# Fitting a nanobody loop to a lysine-rich helical surface

A lysine presents two chemistries at once: a charged tip that must stay solvated or find a partner, and a hydrocarbon stem that can be buried. The site considered here, on a bacterial C4-type zinc ribbon domain-containing protein, sets several lysines among aliphatic and polar residues on a largely helical surface. A binder has to accommodate this mixture.

Target sequence: MKGKMNPQVTILLKLHKLEKNGNGVGKVKDFRSLEKHLDPTLLKRYQKLKERKGTAVAVLENGVCSGCQMVYPDSHEMLRYKNFIRTCEYCGRLLVVTERASKTSVA

Starting nanobody sequence: QVQLQESGGGLVQAGGSLRLSCTTSGLTFRIKTVSWFRQAPGEEREFVGAIGRRDGRTDYADSVKGRFTISRDNAKNTFYLQMNSLKTEDTAVYYCAALELDIFLRSDPYDYWGQGTQVTVSS

This is the structural model for those sequences.
Amino acid sequence: MKGKMNPQVTILLKLHKLEKNGNGVGKVKDFRSLEKHLDPTLLKRYQKLKERKGTAVAVLENGVCSGCQMVYPDSHEMLRYKNFIRTCEYCGRLLVVTERASKTSVA
Amino acid sequence: QVQLQESGGGLVQAGGSLRLSCTTSGLTFRIKTVSWFRQAPGEEREFVGAIGRRDGRTDYADSVKGRFTISRDNAKNTFYLQMNSLKTEDTAVYYCAALELDIFLRSDPYDYWGQGTQVTVSS
């Protein structure tokens, strides 16, 4: 079904955008507002990753993890479930595989 | 998609009032939050206030609290910024922005942005 993402995925994508724009000096309230809406288990993972790696969220872009730049081949199961929250096998970040920017592509 | 268009900007004397409008179009049912931002020349974009589309709750920056009011008309898919007791430091380009989340954010991960409307407050 086209359209609405899982809200947890949407929140992670917003956190990813905040992380890309710098480490949140002057943006602490926005990090906290978004974090408040994460499920507790996901929040604990997010905070731990941010503390340890500086950023917690990555997106899979053209088979590449935006956090560590490692490549997933086209046959990898990581690509199987779009709009789910996964764990990058290489860097451990919360990895989002999304269809937001593309409609169902012509196969 | 969702599109936002601001209108109502212009020149006004200090102490005066002005009402800005943000008209939304397209897939407007996705909009949960609308916010106003402003940016003066040489400064970073500044949060002005936000409104929840469904419940009408609001929040404001301290610099405008008590002088500015955000409201909505859901039937017209339009949001308003009523600016009273205007000061020269309110001079800026005003932008509306929208989120598909029912969360108030004070910086730029908004999903949609308008093109802005100039407000100039003369002394």

All structures here are predicted, and every verdict on binding is computed from them rather than measured. Numbering is sequential along each chain and follows no antibody scheme. Each mutant is made from the running best, and every replacement lies in the binder's CDR3 loop.

## The flanks of the loop and target K14

The first mutant, L99W, enlarges a binder leucine that rests against target K14. If it is engineered into this binder, the target is predicted to find it a much looser partner. No reliable complex emerges, so its contacts are unknown; the indole may be too bulky for this version of the loop.

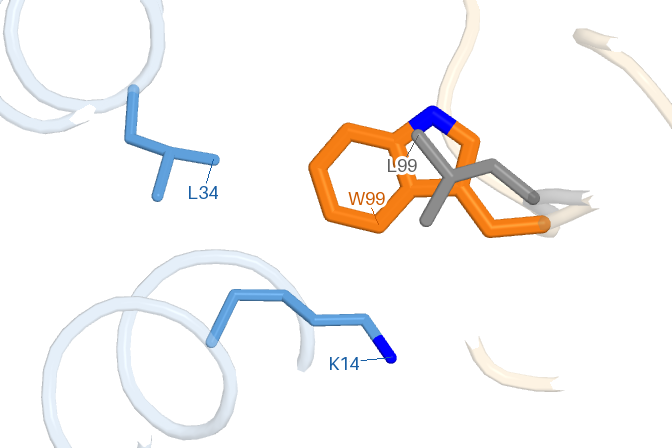
L99W overlaid on the earlier pose, with the old side chain gray, the new one orange, and target K14 and L34 blue. Dashes in these pictures mark polar contacts in a single prediction; the discussion ignores those that don't recur across predictions.

Binder D111 forms a salt bridge with the same lysine, and D111I exchanges it for a branched hydrocarbon. Relative to the running best, this makes the computed interaction far weaker. The mutant cannot be placed with confidence, plausibly because isoleucine offers the lysine no countercharge.

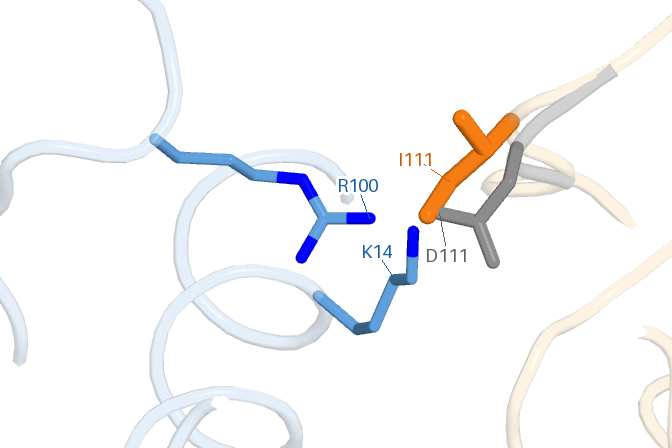
D111I overlaid on the earlier pose, with target K14 and R100.

## The body of the loop and target K27 to H37

S107A removes the hydroxyl from a serine that touches target K27 and hydrogen-bonds to target D30 through both backbone and side chain. Judged against the running best, it confers greatly diminished predicted binding. The binding mode becomes uncertain, which suggests that the hydroxyl helps anchor the loop.

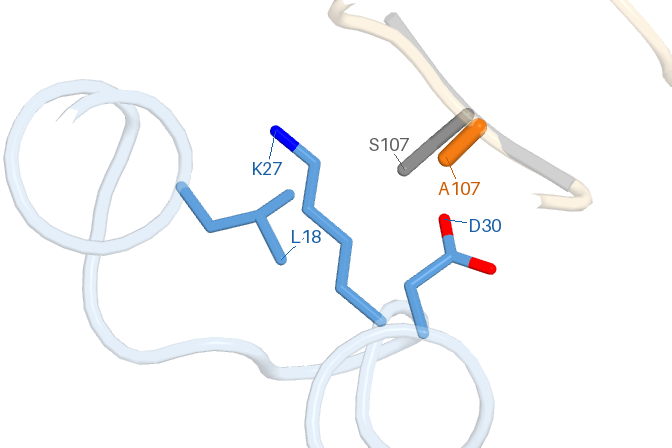
S107A overlaid on the earlier pose, with target L18, K27 and D30.

F104L replaces a phenylalanine that only grazes target S33. I read the prediction as a loss for binding. No dependable arrangement is found, and so marginal an original contact does not explain the decline.

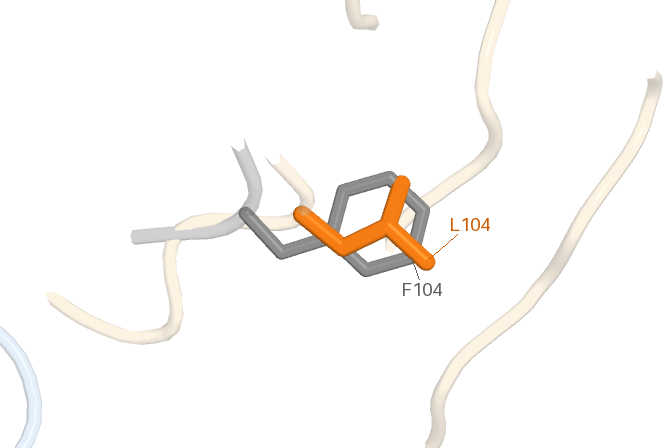
F104L overlaid on the earlier pose, with no target residue near enough to draw.

I103Q puts an amide where isoleucine lies against target S33 and H37. Versus the running best, it is predicted to bind far worse. Its placement is unresolved, but burying a polar group here probably carries an unrepaid desolvation cost.

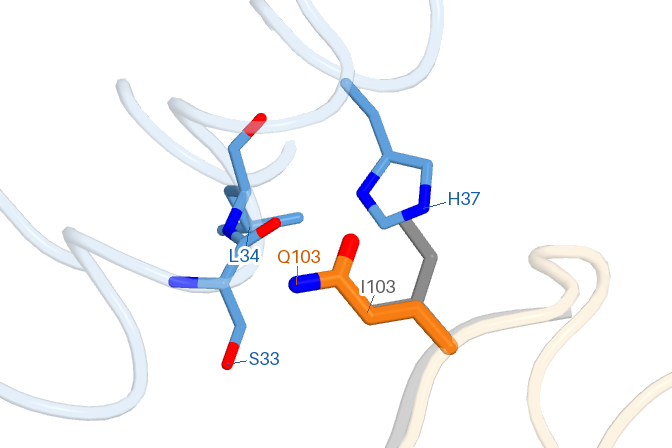
I103Q overlaid on the earlier pose, with target S33, L34 and H37.

Binder E100 has no persistent target contact, and E100L makes it hydrophobic. With this replacement, the target is expected to find the binder a much looser partner. There is no trustworthy complex to explain why, although the acid might support the loop's shape or a general attraction to this basic surface.

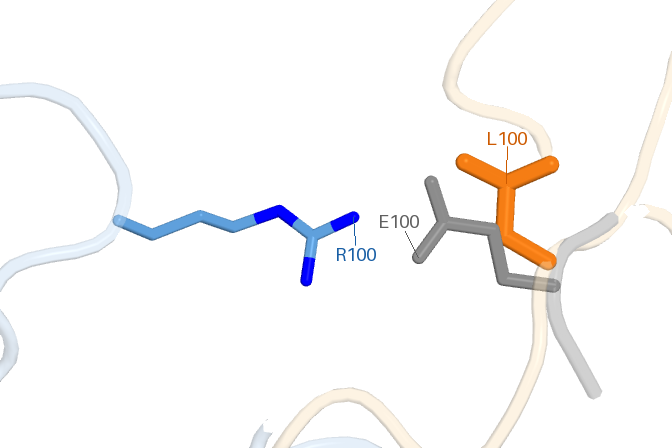
Binder E100L overlaid on the earlier pose, with target R100.

R106Y replaces an arginine whose charge lies near target K29 and whose backbone hydrogen-bonds to target D30. Relative to the running best, it makes the modelled interaction stronger, and it is carried forward. The tyrosine keeps the backbone bond and settles against both residues, apparently trading repulsion for useful packing.

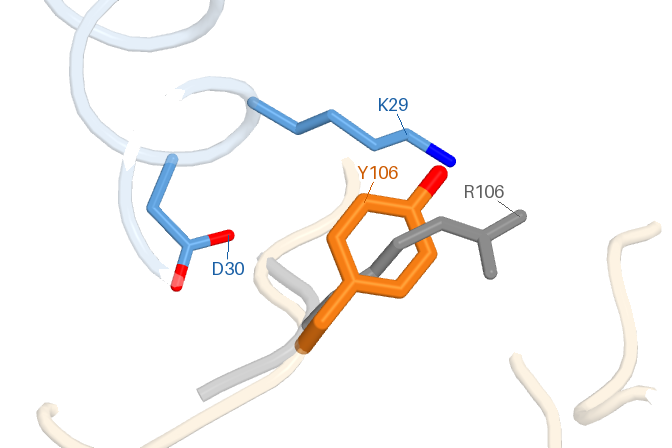
R106Y with target K29 and D30.

Next door, L105P replaces a leucine in contact with target D30 and L34. Judged against the running best, now bearing Y106, it confers sharply diminished predicted binding. No convincing complex results; proline probably sacrifices hydrophobic contact while constraining the backbone beside the bonds to D30.

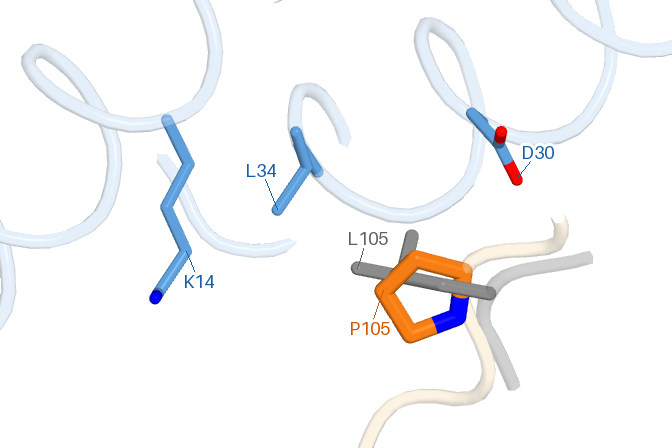
L105P with target K14, D30 and L34.

## Around target lysines K14, K17 and K29

L99Y places a phenol where leucine meets target K14. As I see it, the prediction is a large loss for binding. The mutant has no well-defined placement, again suggesting that the loop as it stands accommodates an aromatic ring poorly here.

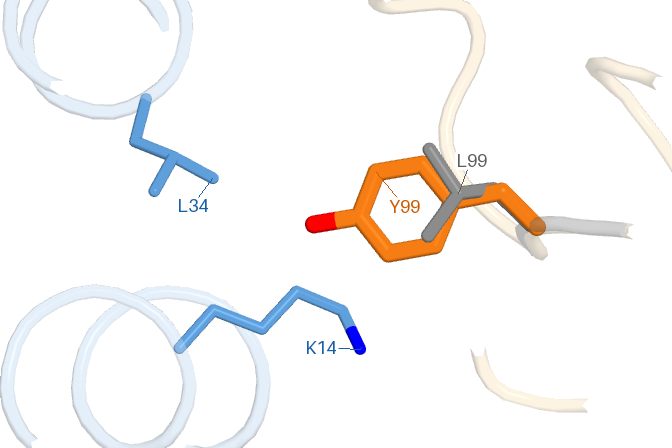
L99Y overlaid on the earlier pose, with target K14 and L34.

Y106W enlarges the ring lying against target K29 and D30. Versus the running best, it is computed to bind about equally well, so tyrosine stays. Tryptophan retains the K29 contact and the backbone bond to D30, implying that either neutral aromatic serves.

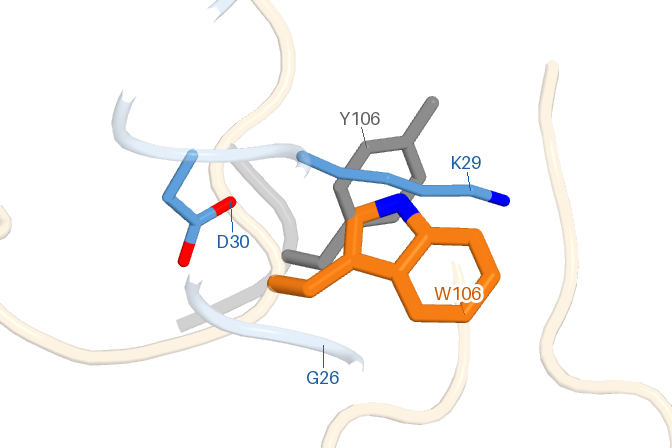
Y106W with target G26, K29 and D30.

P109E introduces an acid where proline touches target K14, K17 and L18. If it is engineered in, the target is predicted to find the binder a tighter partner, and this mutant becomes the running best. Glutamate keeps the K17 and L18 contacts, adds a salt bridge to K17, and makes a backbone hydrogen bond to K14, as proline does in the starting design. Binder I103 also gains contact with target I11. Charge pairing is the likeliest source of the benefit.

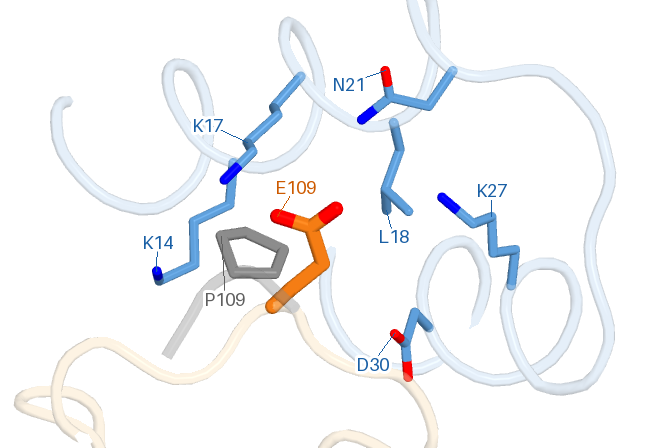
P109E with target K14, K17, L18, N21, K27 and D30.

E109Y exchanges that glutamate, salt-bridged to target K17, for a neutral ring. Relative to the running best, it makes the predicted interaction far weaker. The geometry is uncertain, and both lost charge and added bulk may contribute.

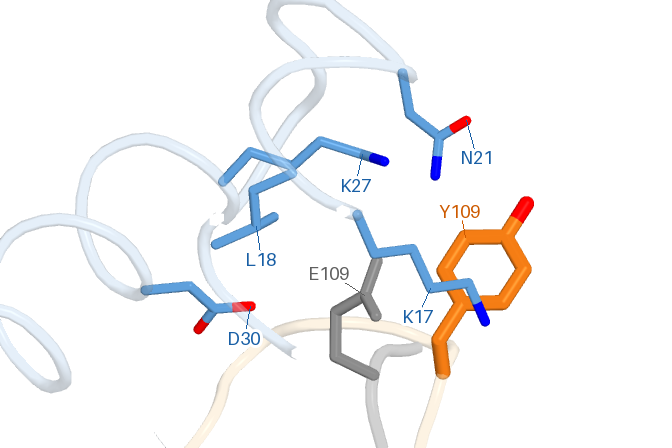
E109Y overlaid on the earlier pose, with target K17, L18, N21, K27 and D30.

L99W now replaces the leucine beside target K14 in a binder carrying Y106 and E109. Judged against the running best, it confers improved predicted binding and is retained. The indole spans target K14 and L34; binder E100 gains a hydrogen bond to target T10, while binder L101 loses contact with K14. Since the same replacement fares badly in the starting design, its value depends on context. The two intervening replacements may steady the loop enough to seat the ring, though their separate roles in this are untested.

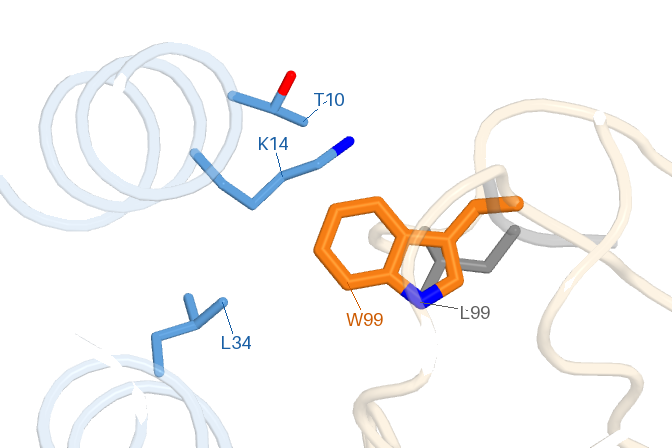
L99W with target T10, K14 and L34.

## The patch around target I11, L34 and H37

Binder I103 now touches target I11, S33, L34 and H37, and I103V shortens it by one carbon. I read the prediction as essentially a non-event for binding, and isoleucine stays. Valine gives up I11 but keeps the rest, while binder E109 gains a salt bridge to target K14. The smaller branched side chain appears sufficient.

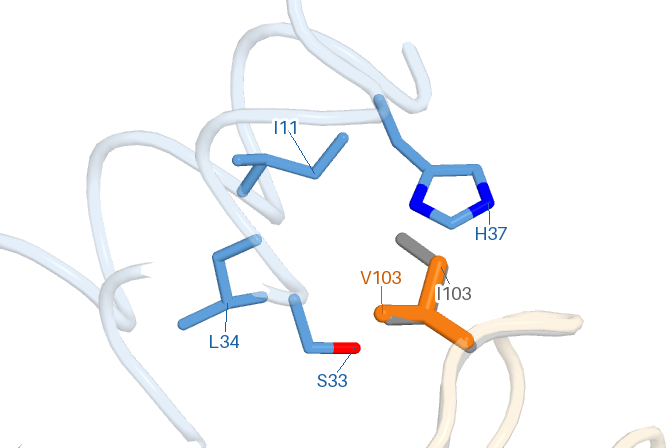
I103V with target I11, S33, L34 and H37.

I103A trims the same isoleucine, on the same patch, to a methyl group. Versus the running best, it is predicted to bind far worse. No credible docking remains. Taken with valine and glutamine, this suggests that the position needs both nonpolar character and a minimum of bulk.

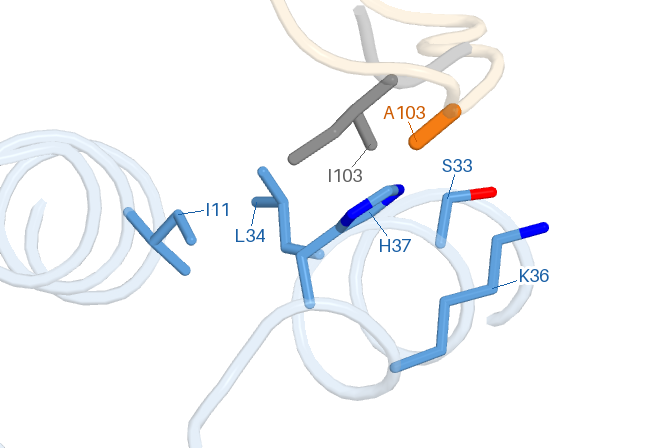
I103A with target I11, S33, L34, K36 and H37.

## The charges of target K17, K27 and K29

E109K reverses the charge of a residue now salt-bridged to both target K17 and K27. If it is built in, the target is expected to find the binder a much looser partner. The complex is poorly defined, consistent with repulsion among the lysines.

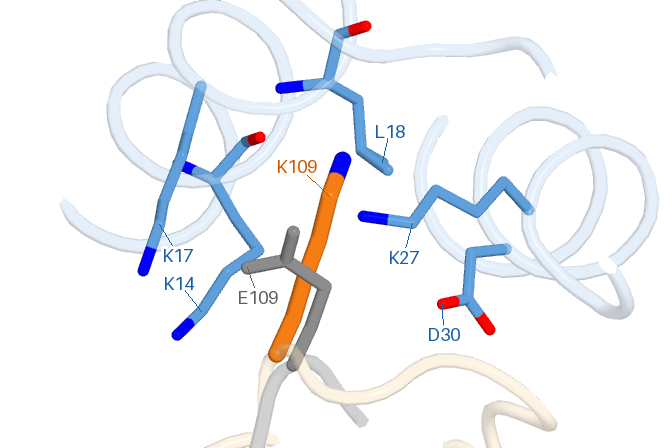
E109K overlaid on the earlier pose, with target K14, K17, L18, K27 and D30.

Y106R restores arginine where tyrosine lies against target K29 and bonds through its backbone to target D30. Relative to the running best, it makes the computed interaction far weaker. The backbone bond survives, but like charges meet again at K29. Binder F104 also loses a backbone hydrogen bond to target S33, and binder S107 loses contact with target G26, so the repulsion seems to unsettle neighbouring residues.

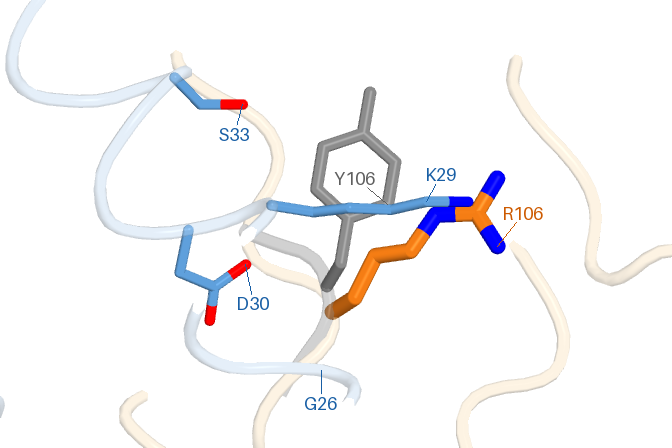
Y106R with target G26, K29, D30 and S33.

## What the target wants from a binder

The best design overall carries L99W, R106Y and P109E. It is predicted to bind far better than the starting nanobody, although its modelled interface is only moderately confident.

Final sequence: QVQLQESGGGLVQAGGSLRLSCTTSGLTFRIKTVSWFRQAPGEEREFVGAIGRRDGRTDYADSVKGRFTISRDNAKNTFYLQMNSLKTEDTAVYYCAAWELDIFLYSDEYDYWGQGTQVTVSS

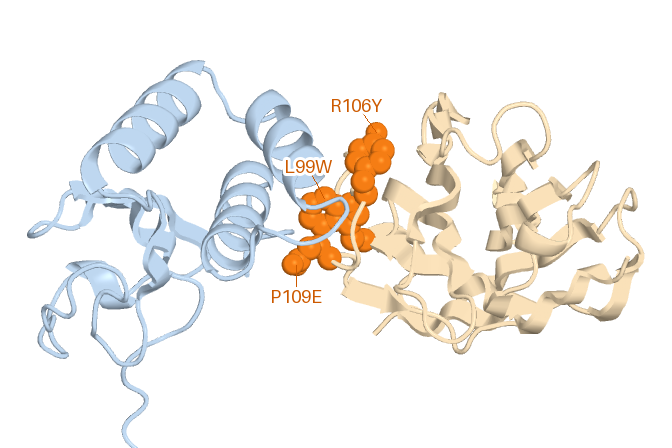
The whole final complex, with the target pale blue, the binder pale orange, and the side chains changed by L99W, R106Y and P109E as orange spheres.

The predictions favor a CDR3 that answers both chemistries of lysine. Acids meet the charges: binder E109 pairs with target K17 and K27, binder D111 with K14, and binder D108, which is never varied, with K27. A neutral aromatic at binder position 106 lies against target K29. Tryptophan at 99 covers target K14 and L34, but is favored only in the loop already carrying Y106 and E109.

Elsewhere on the binder, the predictions favor isoleucine or valine at 103, leucine at 105, and serine at 107 for its hydrogen bonds to target D30. They also favor keeping E100 and F104, despite their sparse initial contacts. They disfavor positive charge at 106 or 109, removal of the acid at 109 or 111, a polar or very small residue at 103, proline at 105, and aromatic bulk at 99 introduced without regard to the rest of the loop.